Designing a minibinder for the dinitrogenase iron-molybdenum cofactor protein

How does a small helical protein cover a greasy patch bordered by charges of both signs? This site on the dinitrogenase iron-molybdenum cofactor protein poses that problem, with a phenylalanine and a leucine lying among acidic side chains and an arginine. Every structure and binding outcome here comes from computation, not measurement.

Target sequence: MMRKRIAIPTQGTAGLDDQVEEHFGRAKHYTLIDVEDGKIVKTEVLDVPYAEHDPGDLPNWLHSQAADAVLAWGMGPRAVEFFEGLGIEVVTGAAGPVRDVVAGYINGNLKTIEWVEPEGHGQGHGHHH

Starting binder: SPYFESDDEFFDEFFRRLRRGNMTLEEFEEFFEEFERRFKGRGSRSYKWWYIFFKIVRERMRR

In silico complex, binder last:
Amino acid sequence: MMRKRIAIPTQGTAGLDDQVEEHFGRAKHYTLIDVEDGKIVKTEVLDVPYAEHDPGDLPNWLHSQAADAVLAWGMGPRAVEFFEGLGIEVVTGAAGPVRDVVAGYINGNLKTIEWVEPEGHGQGHGHHH
Amino acid sequence: SPYFESDDEFFDEFFRRLRRGNMTLEEFEEFFEEFERRFKGRGSRSYKWWYIFFKIVRERMRR
Repeated sequence: MMRKRIAIPTQGTAGLDDQVEEHFGRAKHYTLIDVEDGKIVKTEVLDVPYAEHDPGDLPNWLHSQAADAVLAWGMGPRAVEFFEGLGIEVVTGAAGPVRDVVAGYINGNLKTIEWVEPEGHGQGHGHHH
Repeated sequence: SPYFESDDEFFDEFFRRLRRGNMTLEEFEEFFEEFERRFKGRGSRSYKWWYIFFKIVRERMRR
């Protein structure tokens, strides 16, 4: 038995009926789903609490919300390292209907896409703006 | 000189050691002191959220 709280950046506030926001850094909403024994037991939609935010604000906030995992389309390697340092699992390749992404995660059918930044992209200290 | 030329080199080394899973609290504190030296008081845009990050990592290591 394990209860896991997963966080998904979403395009709006429709929860499981929403779509994954593919740019996790621009998402204005996160849908948080508690899964226990292969079953959704709670769904909650939260507004990102920043009008303007820096790269580390979102992972720190998700930690404060007790997220155990974040499911997103993609993110840079430093962001992955940041989440993992906080003890939050990162699953990439999440896109489309939130309900389908959650079902895939529960069933173990989501595979982490190995994200490799093109050489020269995202490596520069100033590239992340 | 052992001095890293950029902040990316500092974070690359920190995360490399953290991922290995054998960083001691003493080693962590050395990284945290160096982080403070590099970022505190410079008006660095990233200081506050990295500072929170390092505090969370420290608490996880104390477990």

At the start, the binder's first helix sets D8, D12, F15 and R19 against target R78 and E81. Its third helix runs from target D54 across N60 and F82 to H63 and L86. Each round makes substitutions in the running best binder and is compared with it.

What happens in round one, with K to R at position 48, W to F at position 49 and F to R at position 53? Predicted binding is much weaker. Binder K48 has no steady partner, but W49 and F53, also in the third helix, both cover target F82. Burying arginine there is probably costly, though the variant cannot be placed reliably.

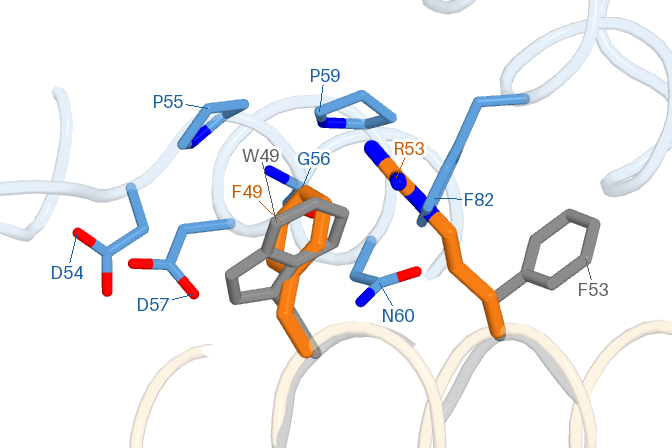
W to F at position 49 and F to R at position 53 are overlaid on the earlier pose near target N60 and F82, with old side chains gray, new ones orange and target residues blue. In every panel, a dashed line is a polar contact in that particular model; the text goes by what most predictions agree on, which may be fewer bonds.

What about S to A at position 6, F to A at position 15 and F to Y at position 53? This is a far poorer predicted binder, with an uncertain pose. Binder S6 sits in a loop without a lasting contact, so likelier causes are losing the F15 ring against target R78 and E81 or adding a hydroxyl near target F82 and L86.

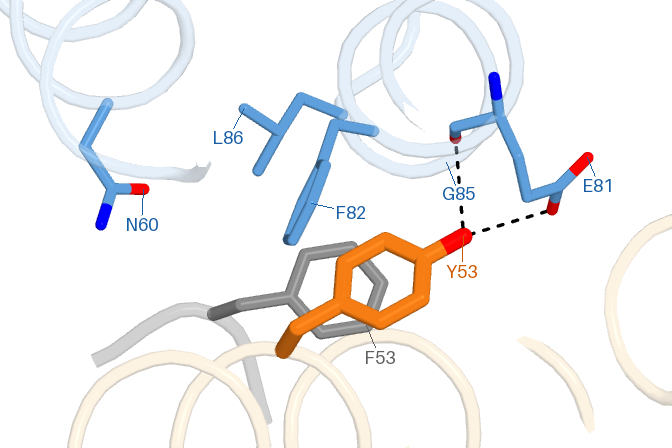
F to Y at position 53 is shown with target F82, G85 and L86.

How do D to L at position 8, F to Y at position 53 and R to F at position 60 fare? They come out far behind in the prediction. No dependable structure emerges, but leucine cannot keep binder D8's salt bridge to target R78, and the other substitutions both alter side chains that meet target L86.

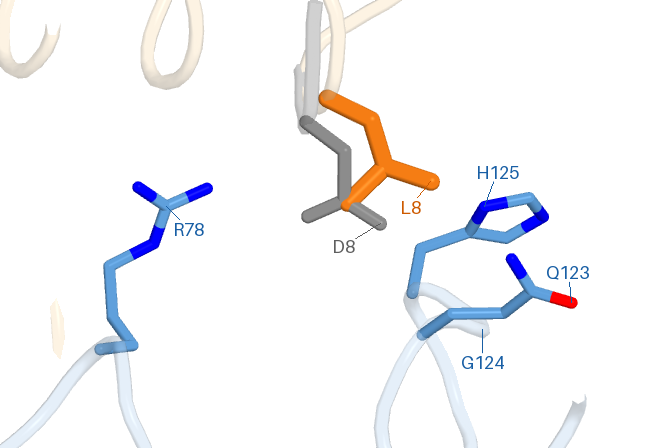
D to L at position 8 is overlaid on the earlier pose beside target R78.

What follows from R to L at position 45, F to T at position 53 and R to I at position 60? By the model, binding is much less likely, and the new contacts are unresolved. The binder gives up the charge that pairs with target D54, and short, branched side chains may cover target F82 and L86 poorly.

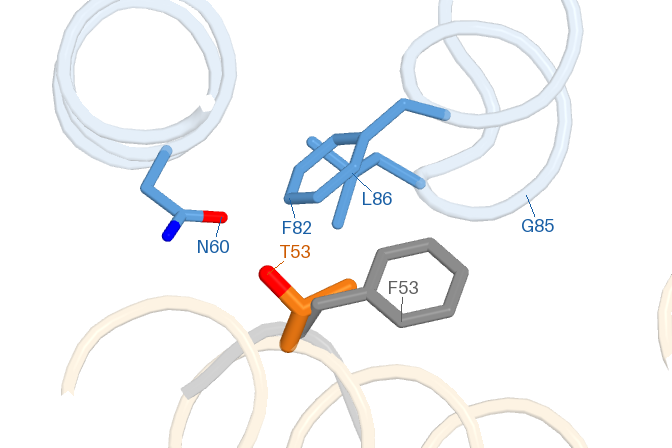
F to T at position 53 is drawn on the earlier pose near target F82 and L86.

And F to H at position 15, R to P at position 19 and R to Y at position 45? These are predicted to destabilize the complex greatly, leaving no trustworthy pose. The arginines that pair with target E81 and D54 are gone, and proline may also disrupt the binder's first helix.

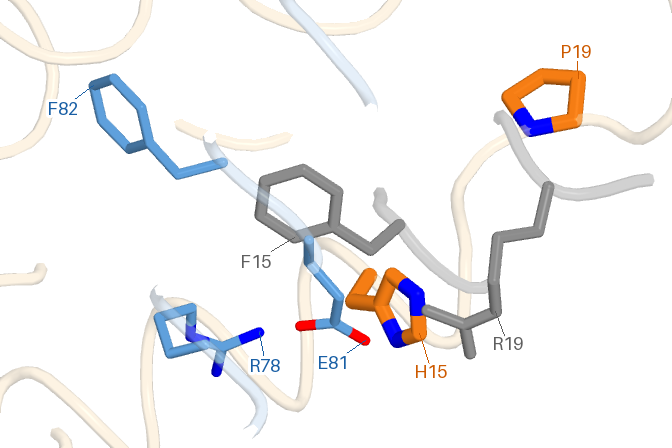
F to H at position 15 and R to P at position 19 appear on the earlier pose with target R78, E81 and F82.

Where do F to Y at position 11, F to L at position 15 and R to M at position 60 lead? To much weaker predicted binding, so the starting design remains the running best. Binder F11 only grazes target R78, while F15 lies against R78 and E81, and binder R60 meets target L86. Leucine may replace the flat ring poorly, but the variant's placement is too doubtful to tell.

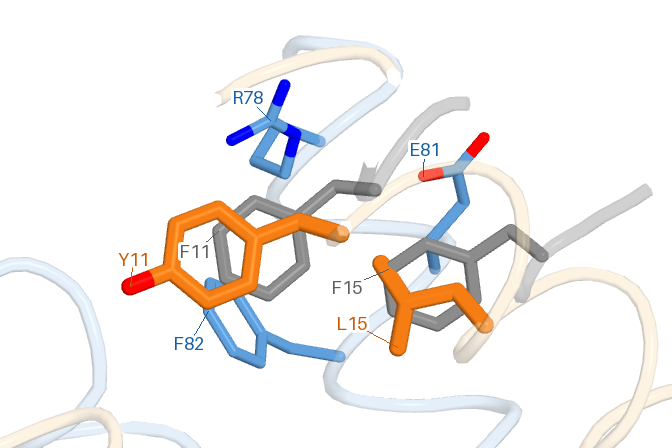
F to L at position 15 and F to Y at position 11 are shown with target R78, E81 and F82.

What comes of K to E at position 48 and W to L at position 50? Predicted binding is stronger, and both substitutions enter the running best. Position 48 has no steady contact before or after. Binder L50 keeps tryptophan's contact with target F82 but not with R78, and the pose shifts. Binder F11 now reaches target F82 and binder W49 reaches target D57, while F15 leaves target R78 and binder R45 loses its salt bridge to target D54. The smaller side chain may let the helices settle differently, though the charge reversal could also contribute.

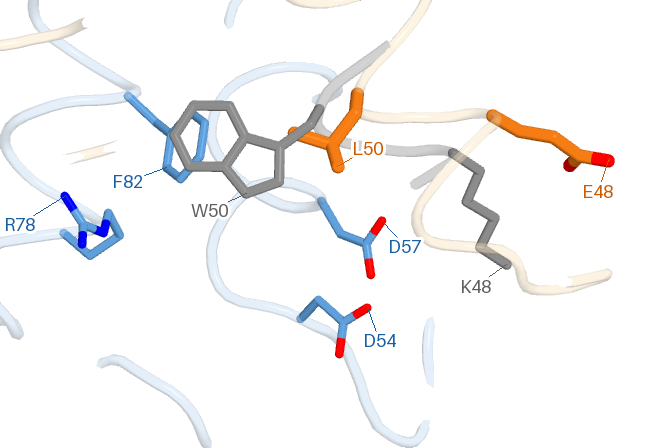
W to L at position 50 and K to E at position 48 are shown with target D54, D57, R78 and F82.

How does this design take L to N at position 18 and F to Q at position 53? It becomes a much poorer predicted binder, without a reliable pose. Binder L18 only brushes target G85, whereas F53 covers target F82, G85 and L86, a surface that probably suits a polar amide badly.

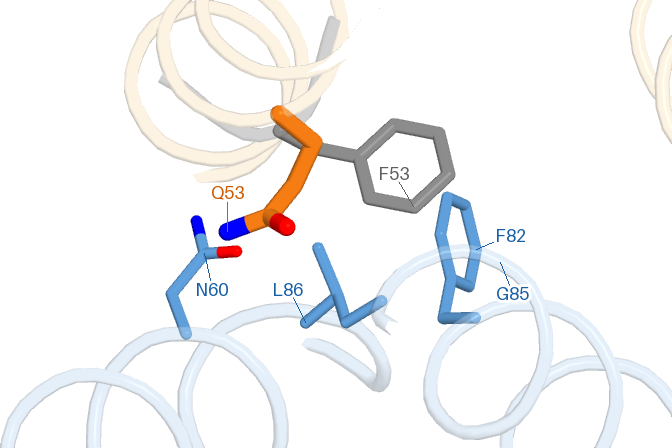
F to Q at position 53 is overlaid on the earlier pose near target F82, G85 and L86.

What if the substitutions are L to V at position 18, I to V at position 56 and R to M at position 60? The variant falls far behind in the prediction. Binder V56 still meets target H63 and L86, and M60 still meets L86. However, V18 loses its faint touch on target G85, and arginine's hydrogen bond to that residue's backbone disappears, which may loosen this end of the interface.

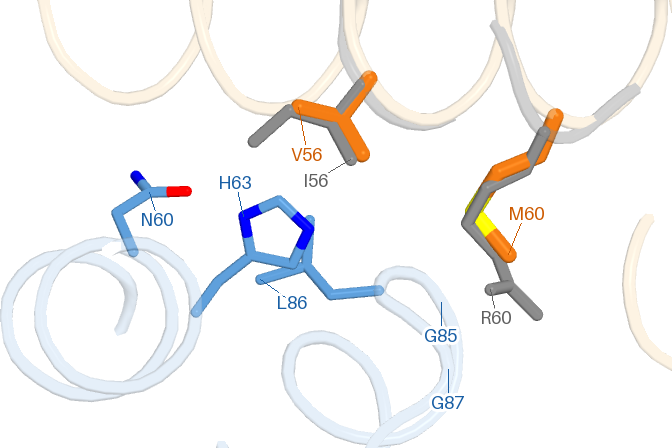
I to V at position 56 and R to M at position 60 appear with target H63, G85 and L86.

What is the effect of R to L at position 45, S to N at position 46 and I to H at position 56? Predicted binding is far weaker. Binder H56 keeps isoleucine's partners, target H63 and L86, but position 45 loses a salt bridge to target D57 and position 46 a hydrogen bond to target D54. Binder W49 and F53 also slip off target D57 and G85, respectively. These losses seem to outweigh a new contact between binder R60 and target G87.

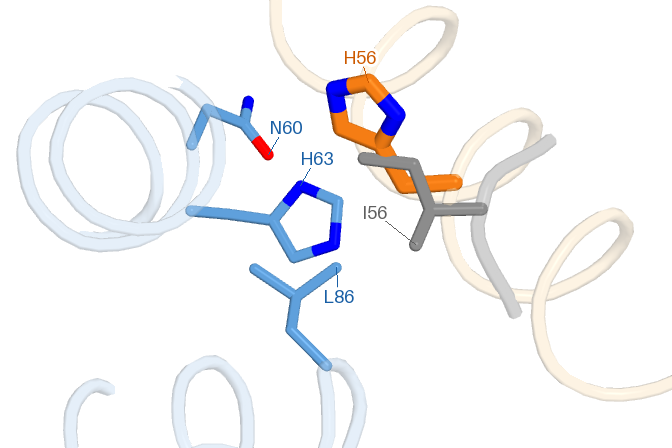
I to H at position 56 is shown with target N60, H63 and L86.

How about F to Q at position 11, F to L at position 53 and I to Y at position 56? The model finds this design much less likely to bind and cannot place it with confidence. All three original side chains touch target F82 or L86. Leucine is still nonpolar, so shape may matter at position 53, but either companion substitution could be responsible.

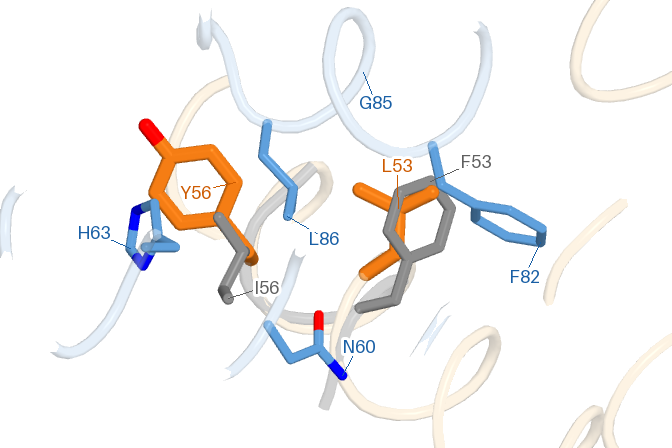
I to Y at position 56 and F to L at position 53 are drawn on the earlier pose with target H63, F82 and L86.

What do D to G at position 8, F to R at position 11 and R to I at position 19 do? They are predicted to destabilize the complex severely. The pose is unclear, but the first helix loses side chains that pair with target R78 and E81, and its new arginine may repel R78.

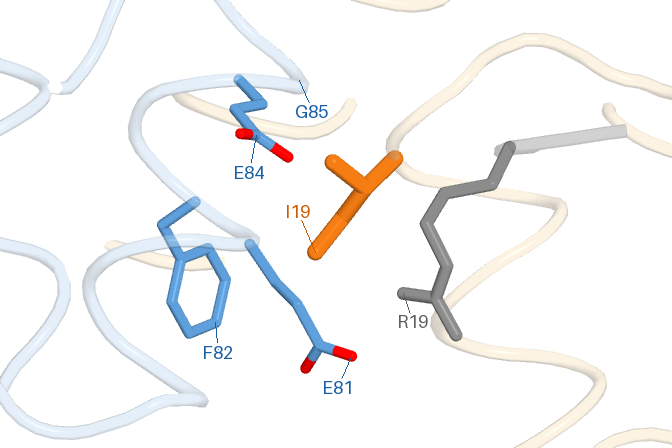
R to I at position 19 is overlaid on the earlier pose near target E81 and E84.

How does a round of F to L at position 11, W to M at position 49 and I to E at position 52 turn out? It yields a better predicted binder, which becomes the running best. Binder L11 leaves target F82 and only skims R78, which binder F15 regains. M49 drops tryptophan's contact with target D54 but keeps G56, D57, F82 and the backbone hydrogen bond to N60. Binder E52 meets target N60 more fully than isoleucine does. A flexible methionine and a polar neighbor for that amide may both help, though neither is tested alone.

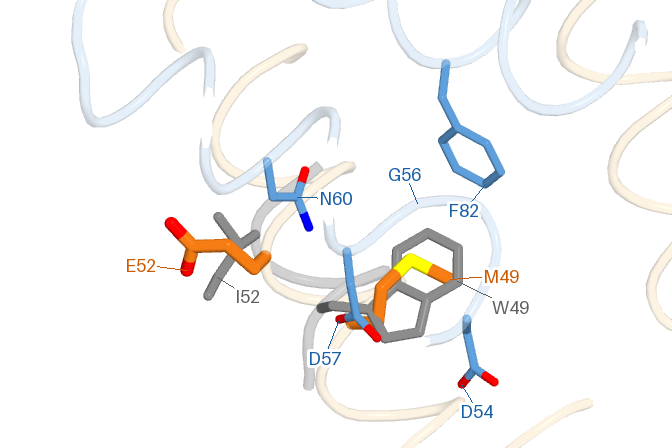
W to M at position 49 and I to E at position 52 appear with target G56, D57, N60 and F82.

What results from D to E at position 12, R to H at position 45 and R to E at position 60? Much weaker predicted binding, with no settled pose. Position 12, which pairs with target R78, stays acidic but lengthens near the like-charged target E81. Histidine probably cannot sustain binder R45's salt bridge to target D57, and glutamate cannot donate binder R60's hydrogen bonds to the backbone of target G85 and L86.

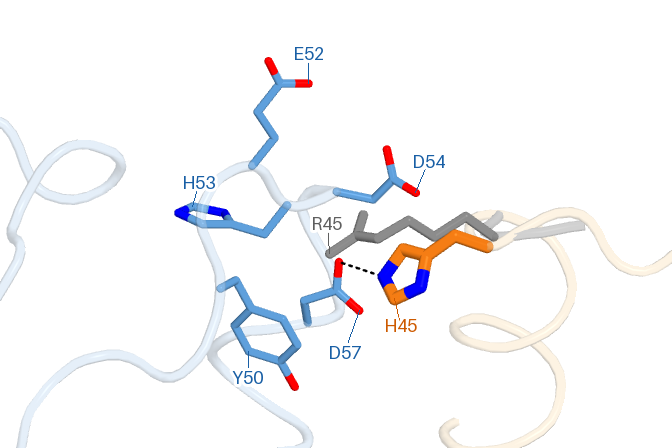
R to H at position 45 is shown with target D54 and D57.

And E to D at position 29, G to P at position 41 and S to E at position 46? This design comes out ahead in the prediction, and all three substitutions are carried forward. Positions 29 and 41, in the second helix, make no steady target contact in either form, while position 46 trades a hydrogen bond with target D54 for a glancing touch. The contacts do not explain the gain.

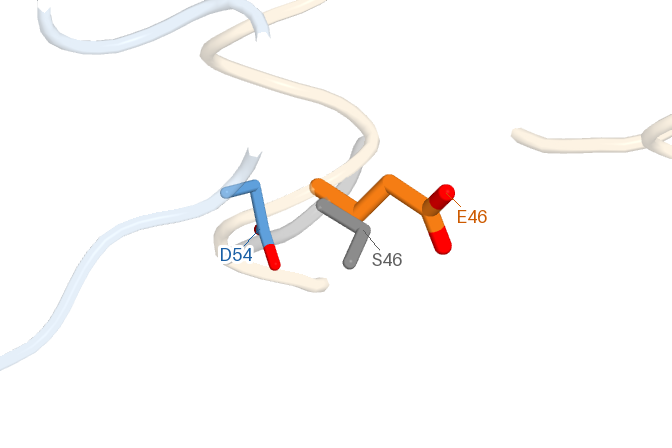
S to E at position 46 is shown beside target D54.

What happens with F to Y at position 15 and R to G at position 45? Binding is far less likely by the model, and the pose is uncertain. In the running best, F15 rests against target R78, E81 and F82, and R45 pairs with target D54 and D57. Glycine cannot form those salt bridges, and tyrosine's hydroxyl may be hard to accommodate.

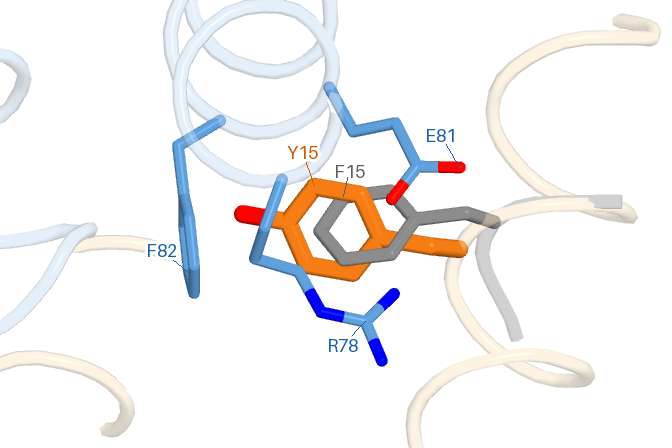
F to Y at position 15 is drawn on the earlier pose with target R78, E81 and F82.

The best design overall comes from round fifteen and carries L11, D29, P41, E46, E48, M49, L50 and E52. It is a far better predicted binder than the start, with a confidently modelled interface.

Final binder: SPYFESDDEFLDEFFRRLRRGNMTLEEFDEFFEEFERRFKPRGSREYEMLYEFFKIVRERMRR

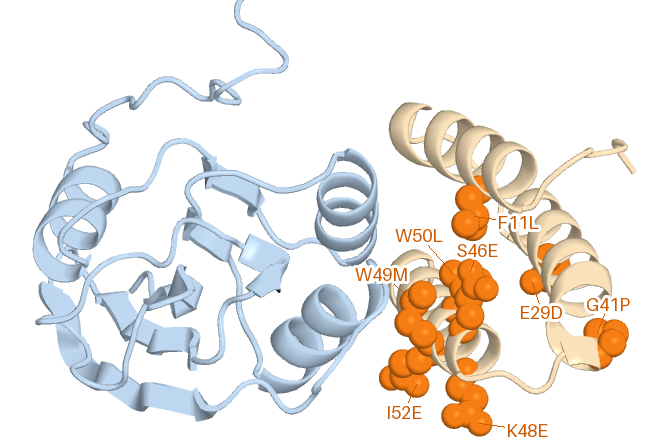
The whole final complex shows the target in pale blue, the binder in pale orange and side chains that differ from the start as orange spheres.

What, then, does this target want? The predictions favor a nonpolar center, with binder F15, M49, L50, F53 and I56 covering target F82 and L86. They favor keeping phenylalanine at positions 15 and 53 and isoleucine at 56, while leucine at 11 and 50 and methionine at 49 can replace larger rings. Around that center they favor complementary charges: binder D8 and D12 for target R78, binder R19 for target E81, and binder R45 for target D54 and D57, with binder R60 lying along target L86.

The predictions disfavor designs that put polar or smaller side chains at positions 15 and 53, add even a hydroxyl to those rings, or remove the arginines at 19, 45 and 60. Because every round combines substitutions, these preferences are inferences from patterns rather than isolated effects.